# Refining an antibody against a bacterial helix-turn-helix regulator

The target, a bacterial transcriptional regulator of the helix-turn-helix superfamily: MSKIFCPLHLTMQIIGTKWKPLVLFHLLDGPLRSGILQKKIPEISIKMFTQTVRELERDGLIQRTVYPEVPPRVDYTLTPEGQSLDSILKSLDTWGRERFSS

The starting antibody Fv: VH: EVQLVQSGAEVKKPGESLKISCKGSGYDVNYYWIAWVRQMPGKGLEWMGMIYIYFSYIRYSPSFQGQVTISADKSITTAYLQWSSLKASDTAMYYCARIDHQRGRIIHYWGQGTLVTVSS VL: DIVMTQTPLSSPVTLGQPASISCRSSQSLVLFQGINRLSWLQQRPGQPPRLLIYKASNRASGVPDRFSGSGAGTDFTLKISRVEAEDVGVYYCMQYWGLPLTFGGGTKVEIK

Computed backbone of the complex, before any changes:
């Protein structure tokens, strides 16, 4: 027996946590080094950051690249699928600004 | 020092192919976007598209999608802009520029420009 | 696409007098934390463009104090407090809120 899924529900299973939209949002302009990306998200712990990027990578929304430096440099970038969230994330930003600014 | 050095001026006929280049130096070239910007004679600036050199991620302006090819060779830190068949309307100055996406996609550094003249 | 409208098309000014250039966007350029993603560029005759202002009001390194940017949302202004001979050229606003990146039509500043 097949289940009927609301597409919004499926979307929220992938990006519907506190930290995932914020990570994705900060990568919209291009790849970032891991430490820089974490610092753009106030109050995220190293543990939560690591878990968040691991899950986003598993779900195919970001790509992790490790450069052979000492210490190793790790960059994150949006995949094409992750980049397709651009207008959605910007709309959420706009809505929040309007809701909480005036 | 950050430098973007473009290939020299070109004089071409309609229907010919052309590939112009932009070589970056003085920074970690593979980890920035290189944009291509057209300026037709006596006209303003038009963003054509950009490439993130390390991954060869390409974003085109809708107005230029299918009209040109943007590419790169990361081993020599060089981006390219290419036409398969030039038209007289392609006569313009072409700039490459570095987009700093960590600062929101500002454009701080520009190449010297490559003048392309297409006439019969 | 975000349309950027500049006025005036031409701004002839007397040396030492102020100049003011307007730029209007077809939508708000505000993004994350209230940042206006608007730049001003200068193109001197025969030269590539040069960044003057970013975030609507921040001067780029090496840009003289006589250049100032202001405005927010959809309406932006570049002012030159005292125009000098070296300020002759074409000035462009550019939005970097979204892709495609788009420019205003340009404003030619010239000495009369």
């Amino acid at each position: 027996m097949s289940k009927i899924f609301c597409p919004l529900h499926l979307t929220m299973q992938i990006i519907g946590t506190k930290w995932k939209p914020l990570v994705l949002f900060h990568l919209l302009d291009g790849p970032l080094r891991s430490g820089i990306l974490q610092k753009k998200i106030p109050e995220i712990s190293i543990k939560m950051f690591t878990q968040t990027v691991r899950e986003l990578e598993r779900d195919g929304l970001i790509q992790r690249t490790v450069y052979p430096e000492v210490p190793p440099r790790v960059d994150y970038t949006l995949t094409p699928e992750g980049q397709s969230l651009d207008s959605i994330l910007k709309s959420l930003d706009t809505w929040g600004r309007e809701r909480f600014s005036s | 020092e950050v430098q973007l050095v473009q290939s020299g001026a070109e004089v071409k006929k309609p229907g010919e192919s052309l590939k112009i280049s932009c070589k970056g130096s003085g920074y970690d070239v593979n980890y920035y976007w290189i944009a291509w910007v057209r300026q037709m004679p006596g006209k303003g600036l038009e963003w054509m598209g950009m490439i993130y050199i390390y991954f060869s991620y390409i974003r085109y302006s809708p107005s230029f999608q299918g009209q040109v090819t943007i590419s790169a060779d990361k081993s020599i830190t060089t981006a390219y802009l290419q036409w398969s068949s030039l038209k007289a309307s392609d006569t313009a100055m072409y700039y490459c520029a570095r987009i700093d996406h960590q600062r929101g996609r500002i454009i701080h550094y520009w190449g010297q420009g490559t003048l392309v003249t297409v006439s019969s | 696409d975000i349309v950027m409208t500049q006025t005036p098309l031409s701004s002839p000014v007397t040396l030492g007098q102020p100049a003011s250039i307007s730029c209007r966007s077809s939508q708000s350029l505000v993004l994350f934390q209230g940042i206006n993603r608007l730049s001003w560029l200068q193109q001197r005759p025969g030269q590539p463009p040069r960044l003057l202002i970013y975030k609507a009001s921040n001067r780029a390194s090496g840009v003289p104090d006589r250049f100032s940017g202001s405005g927010a949302g959809t309406d932006f202004t570049l002012k030159i407090s005292r125009v000098e001979a070296e300020d002759v050229g074409v000035y462009y606003c550019m939005q970097y809120w979204g892709l495609p990146l788009t420019f205003g039509g340009g404003t030619k500043v010239e000495i009369k």

The site includes the target's D29–L32 loop, strands bearing T65, Y67 and R73, and helices bearing F25, H26, K40, K90 and R97. Numbering is sequential along each chain. All structures and binding effects here are computed, and none has been measured in a laboratory. Each step modifies the running best and is compared with it.

## Step 1

Heavy-chain D28E + Y31H + R59Y is combined with light-chain G98R. Y31 rests against target Y67 and R73, while the others only graze the target.

The variant is less likely to bind, by the model, and is dropped. No reliable pose emerges, so the cause is unclear.

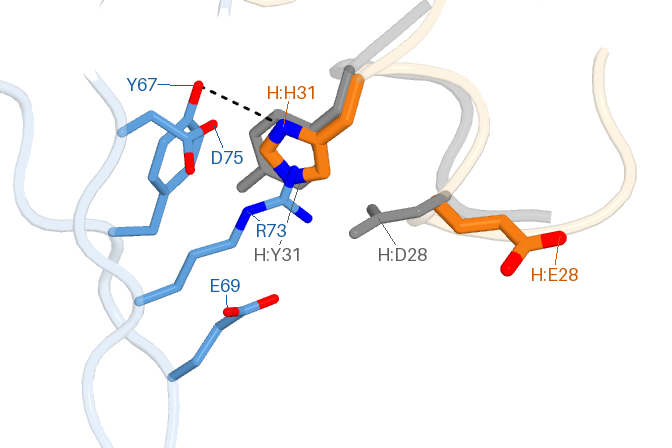
Heavy-chain D28E + Y31H near target Y67 and R73, with old side chains gray, new ones orange and target residues blue. Each close-up shows one of several predicted models, with close polar atoms joined by dashes; only those that persist from model to model count as bonds in the text.

## Step 2

Heavy-chain Y54E replaces a CDR-H2 ring that lies against target Y67.

The substitution is predicted to be advantageous and joins the running best. E54 keeps that packing and adds a hydrogen bond to Y67, which heavy-chain F55 now also touches. A carboxylate is a good acceptor for a tyrosine hydroxyl, which probably explains the gain.

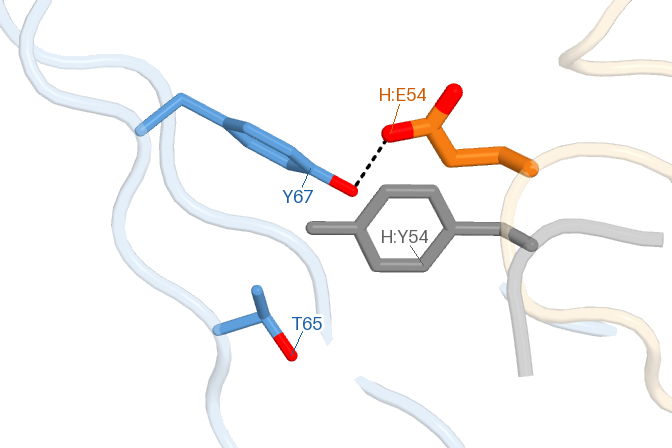
Heavy-chain Y54E beside target T65 and Y67.

## Step 3

The substitutions are heavy-chain E54Y + Y57L + Q102N + I106L. E54 bonds to target Y67, and Q102 meets target L32, I36 and K40. Y57 is now marginal, and I106 has no lasting contact.

This set is predicted to be severely damaging and is discarded. There is no dependable pose, though undoing the previous gain plausibly contributes.

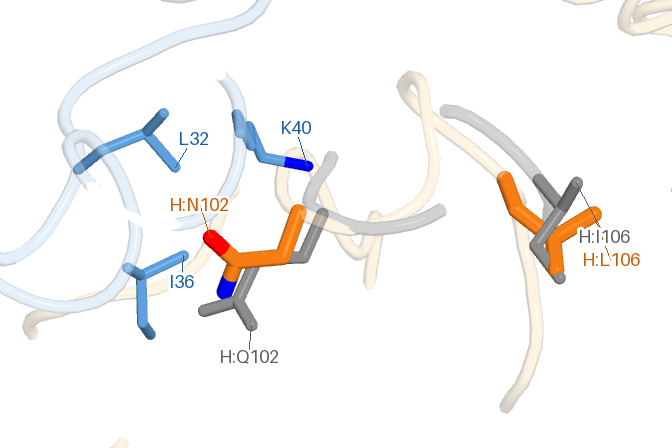
Heavy-chain Q102N + I106L with target L32, I36 and K40.

## Step 4

Light-chain L31Y + Q33Y alters CDR-L1, where L31 contacts target F25 and K90 and Q33 has no stable partner.

By the model, the pair is far more likely to bind, and both substitutions carry forward. Y33 packs against target F25 and H26 and hydrogen-bonds to H26. Y31 trades F25 for a backbone bond to target R97, and neighbouring F32 shifts. An aromatic ring at a previously idle position may explain the gain, but neither substitution is tested alone.

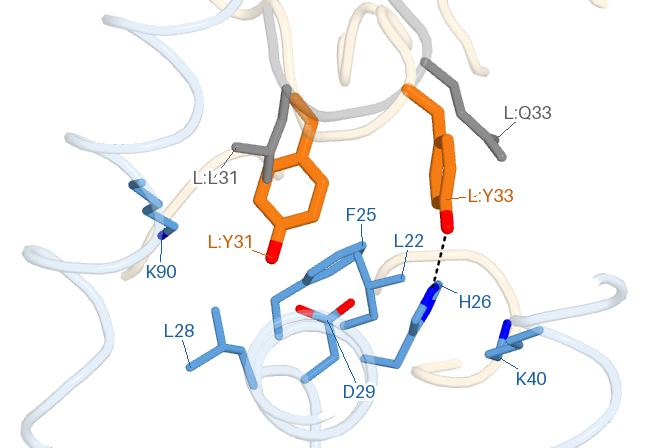
Light-chain L31Y + Q33Y near target F25, H26 and K90.

## Step 5

Light-chain N58T changes a CDR-L2 residue with no persistent target contact.

It is predicted to be tolerated, without benefit, and is not kept. Threonine finds no partner either, presumably why little changes.

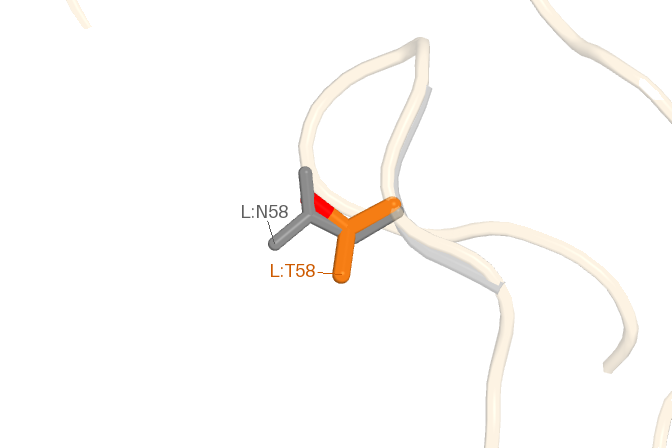
Light-chain N58T, with no target residue close enough to draw.

## Step 6

Heavy-chain F55Y accompanies light-chain Y33N. F55 lies across target P31, T65 and Y67, while Y33 engages target F25 and H26.

The model makes binding far less likely, so the running best stands. Y55 hydrogen-bonds to target Y67 and D75, but N33 merely brushes target R97. Losing the ring's hold on H26 may outweigh the new bonds.

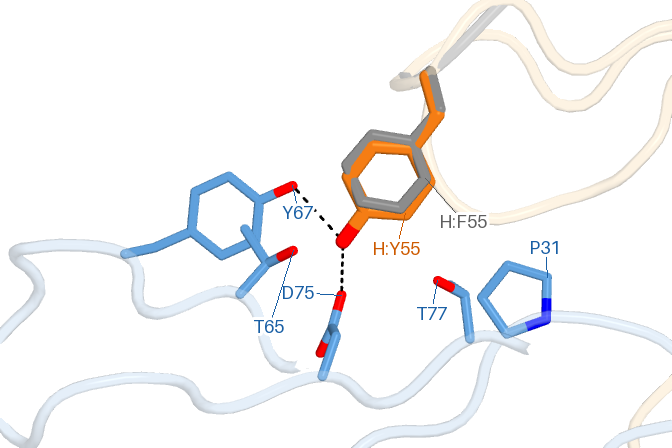
Heavy-chain F55Y among target P31, Y67 and D75.

## Step 7

Heavy-chain R105Y is paired with light-chain Y31V. R105, in CDR-H3, forms a salt bridge with target D29 and bonds to the target's L28 backbone. Y31 contacts target K90 and R97.

Predicted to be damaging, the pair is set aside. Y105 keeps only packing against D29, and V31 moves to target F25. A neutral ring cannot replace the charge pairing, a likely part of the cost.

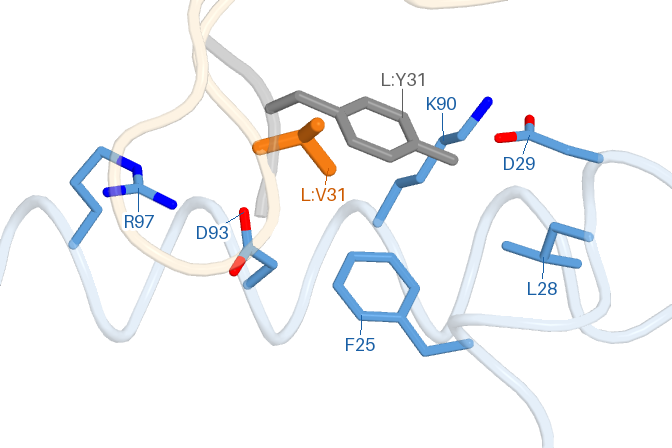
Light-chain Y31V near target F25, K90 and R97.

## Step 8

Heavy-chain F55W joins light-chain V30I + Y33D + R37Y. F55 covers target P31, T65 and Y67. V30 touches target R97, Y33 meets target F25 and H26, and R37 pairs with target D29.

The combination is predicted to be highly damaging and is dropped. Its pose is uncertain, but removing both an aromatic contact and a salt bridge could be responsible.

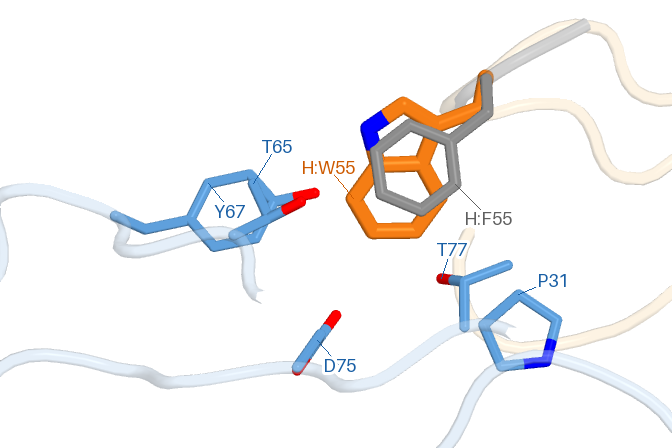
Heavy-chain F55W, laid onto the earlier design's pose, near target P31, T65 and Y67.

## Step 9

Heavy-chain Y57N + R59H comes with light-chain Y31D + W97Y. Y57 rests on target P31 and T77, and R59 skims target Q83. Both light-chain rings lie against target K90.

This variant is much less likely to bind, by the model, and is not retained. N57 bonds to T77, H59 meets Q83 and Y97 preserves the K90 contacts. D31 loses K90, however, and heavy-chain Q102 releases target I36 and K40. Reduced nonpolar packing is one possible cause.

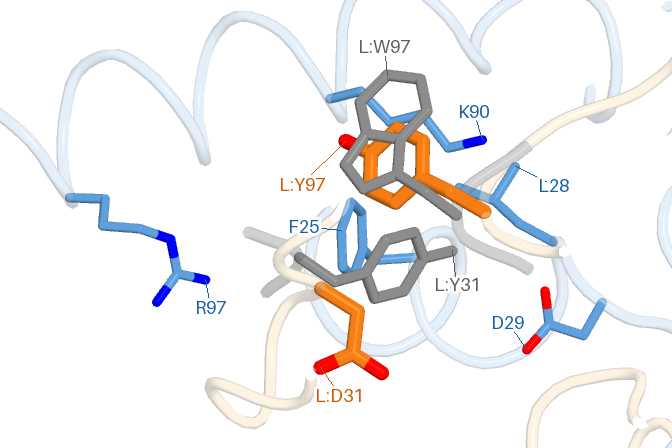
Light-chain Y31D + W97Y with target F25, K90 and R97.

## Step 10

Heavy-chain Y57L + H108D is combined with light-chain Y31L + F32I. Y57 touches target P31 and T77, while H108 has no regular partner. Y31 contacts target K90 and R97, and F32 spans target F25, L28, L89, K90 and D93.

The set is predicted to be advantageous and becomes the running best. L57 keeps P31, and D108 stays unengaged. L31 regains F25, I32 keeps F25 and bonds through its backbone to D93, and light-chain Y33 reaches the target's K40 backbone. Smaller side chains may let CDR-L1 settle better, although no substitution can be credited individually.

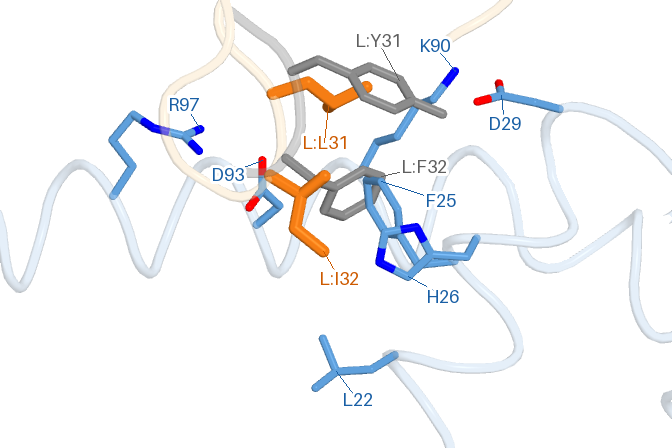
Light-chain Y31L + F32I near target F25, K90, D93 and R97.

## Step 11

Heavy-chain H101R accompanies light-chain Y33W. H101 lies on target D29 and G30 and bonds to the P31 backbone. Y33 hydrogen-bonds to target H26 and K40.

Binding becomes far less likely in the model, and neither substitution is kept. No trustworthy pose results; perhaps the larger side chains cannot fit these directional contacts.

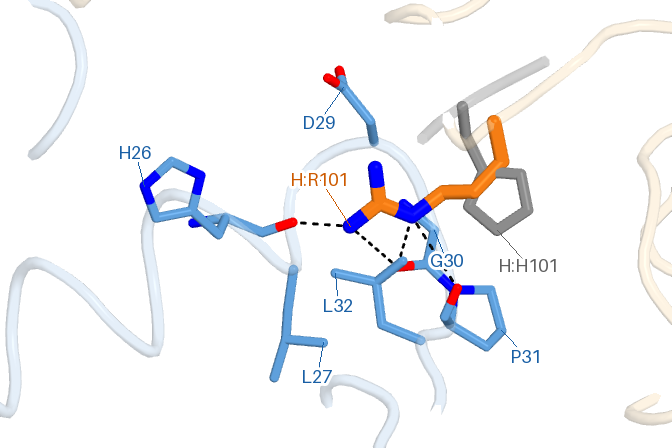
Heavy-chain H101R beside target D29, G30 and P31.

## Step 12

Heavy-chain Y52F removes the hydroxyl from a CDR-H2 ring resting on target P31.

The predicted effect is neutral, so Y52 stays. F52 still meets P31, suggesting that the ring matters more than its hydroxyl.

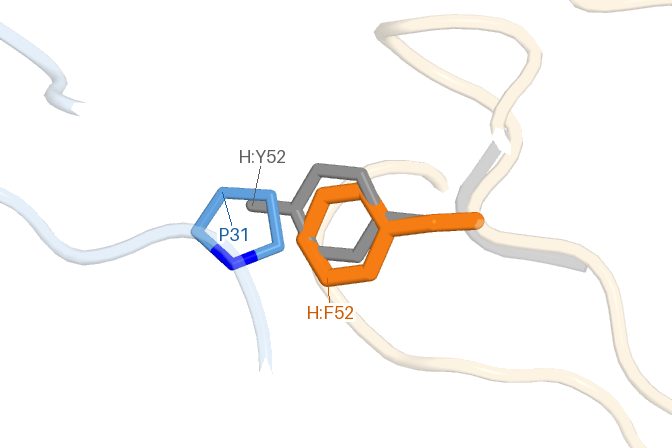
Heavy-chain Y52F beside target P31.

## Step 13

Heavy-chain Q102N joins light-chain V30L + I35S + R37Y. Q102 contacts target I36 and K40, V30 touches target R97, and R37 forms a salt bridge with target D29. I35 lacks a consistent contact.

The set is predicted to be damaging and is discarded. L30 keeps R97 and N102 keeps K40, but the I36 packing and the salt bridge disappear. Either loss could contribute.

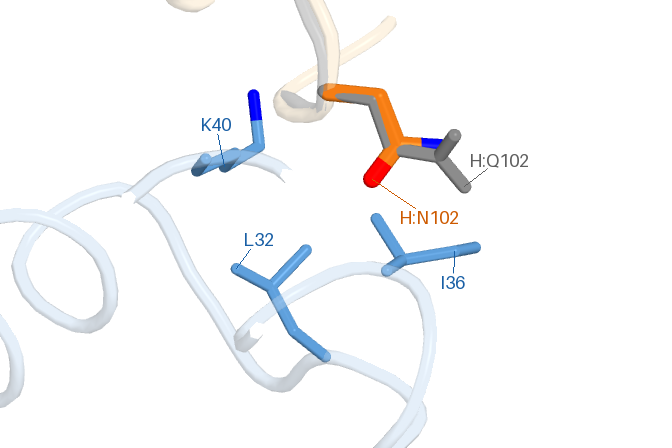
Heavy-chain Q102N near target L32, I36 and K40.

## Step 14

Heavy-chain Y31F + F55Y removes a hydroxyl from CDR-H1 and adds one to CDR-H2. Y31 leans on target R73, and F55 on target P31, T65 and D75.

The variant is about as likely to bind, by the model, leaving the running best unchanged. F31 adds packing against target Y67, and Y55 bonds to Y67 and D75. These contacts bring no evident gain, possibly because new hydrogen bonds merely replace bonds to water.

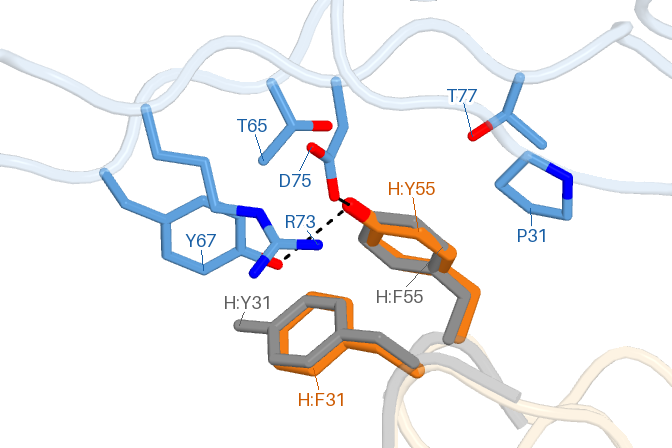
Heavy-chain Y31F + F55Y with target Y67, R73 and D75.

## Step 15

Heavy-chain Y31L + G104R + R105K comes with light-chain G98R. Y31 contacts target R73, and R105 bonds to target L28 and D29. G104 and G98 graze target D29 and K90, respectively.

The combination is predicted to be strongly damaging and is dropped. K105 makes no lasting contact, L31 and R98 scarcely reach the target, and R104 sits near the like charge of target K40. Repulsion and the lost salt bridge probably both count.

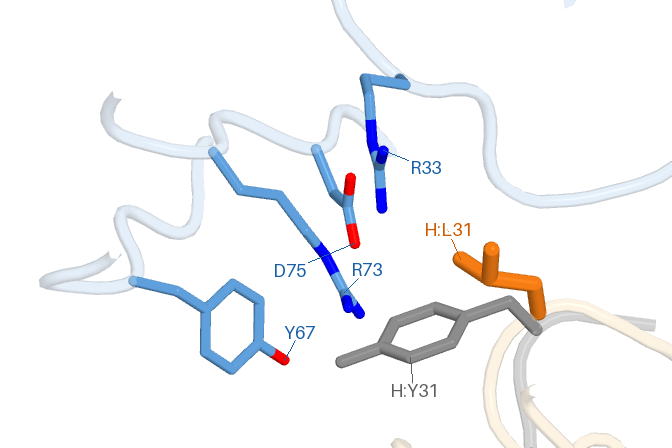
Heavy-chain Y31L near target R33, R73 and D75.

## What this target wants

The overall best design comes from step 10: VH: EVQLVQSGAEVKKPGESLKISCKGSGYDVNYYWIAWVRQMPGKGLEWMGMIYIEFSLIRYSPSFQGQVTISADKSITTAYLQWSSLKASDTAMYYCARIDHQRGRIIDYWGQGTLVTVSS VL: DIVMTQTPLSSPVTLGQPASISCRSSQSLVLIYGINRLSWLQQRPGQPPRLLIYKASNRASGVPDRFSGSGAGTDFTLKISRVEAEDVGVYYCMQYWGLPLTFGGGTKVEIK

It carries heavy-chain Y54E + Y57L + H108D and light-chain F32I + Q33Y. By the model, it is far more likely to bind than the start, and its interface is confidently predicted.

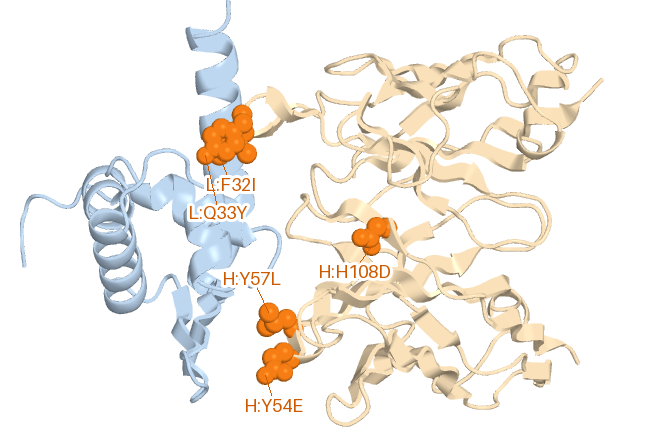
The final complex, with the target pale blue, the antibody pale orange and side chains that differ from the start as orange spheres.

Around the target's D29–P31 stretch, the predictions favor arginines at heavy-chain 105 and light-chain 37 to pair with D29, and heavy-chain W33 and H101 to bond to the backbone. Target P31 suits nonpolar cover from heavy-chain 52, 55 and 57, with either tyrosine or phenylalanine at 52. For target Y67, glutamate is favored over tyrosine at heavy-chain 54, the only gain traced to a single substitution.

Along the helices, the favored design places aliphatic side chains at light-chain 31 and 32 against target F25, tyrosine at light-chain 33 against target H26, and heavy-chain Q102 against target I36. The predictions disfavor combinations that replace either arginine or light-chain Y33, shorten heavy-chain Q102, remove the six-membered ring at heavy-chain 31, or bring positive charge near target K40, though none of these changes is tested alone.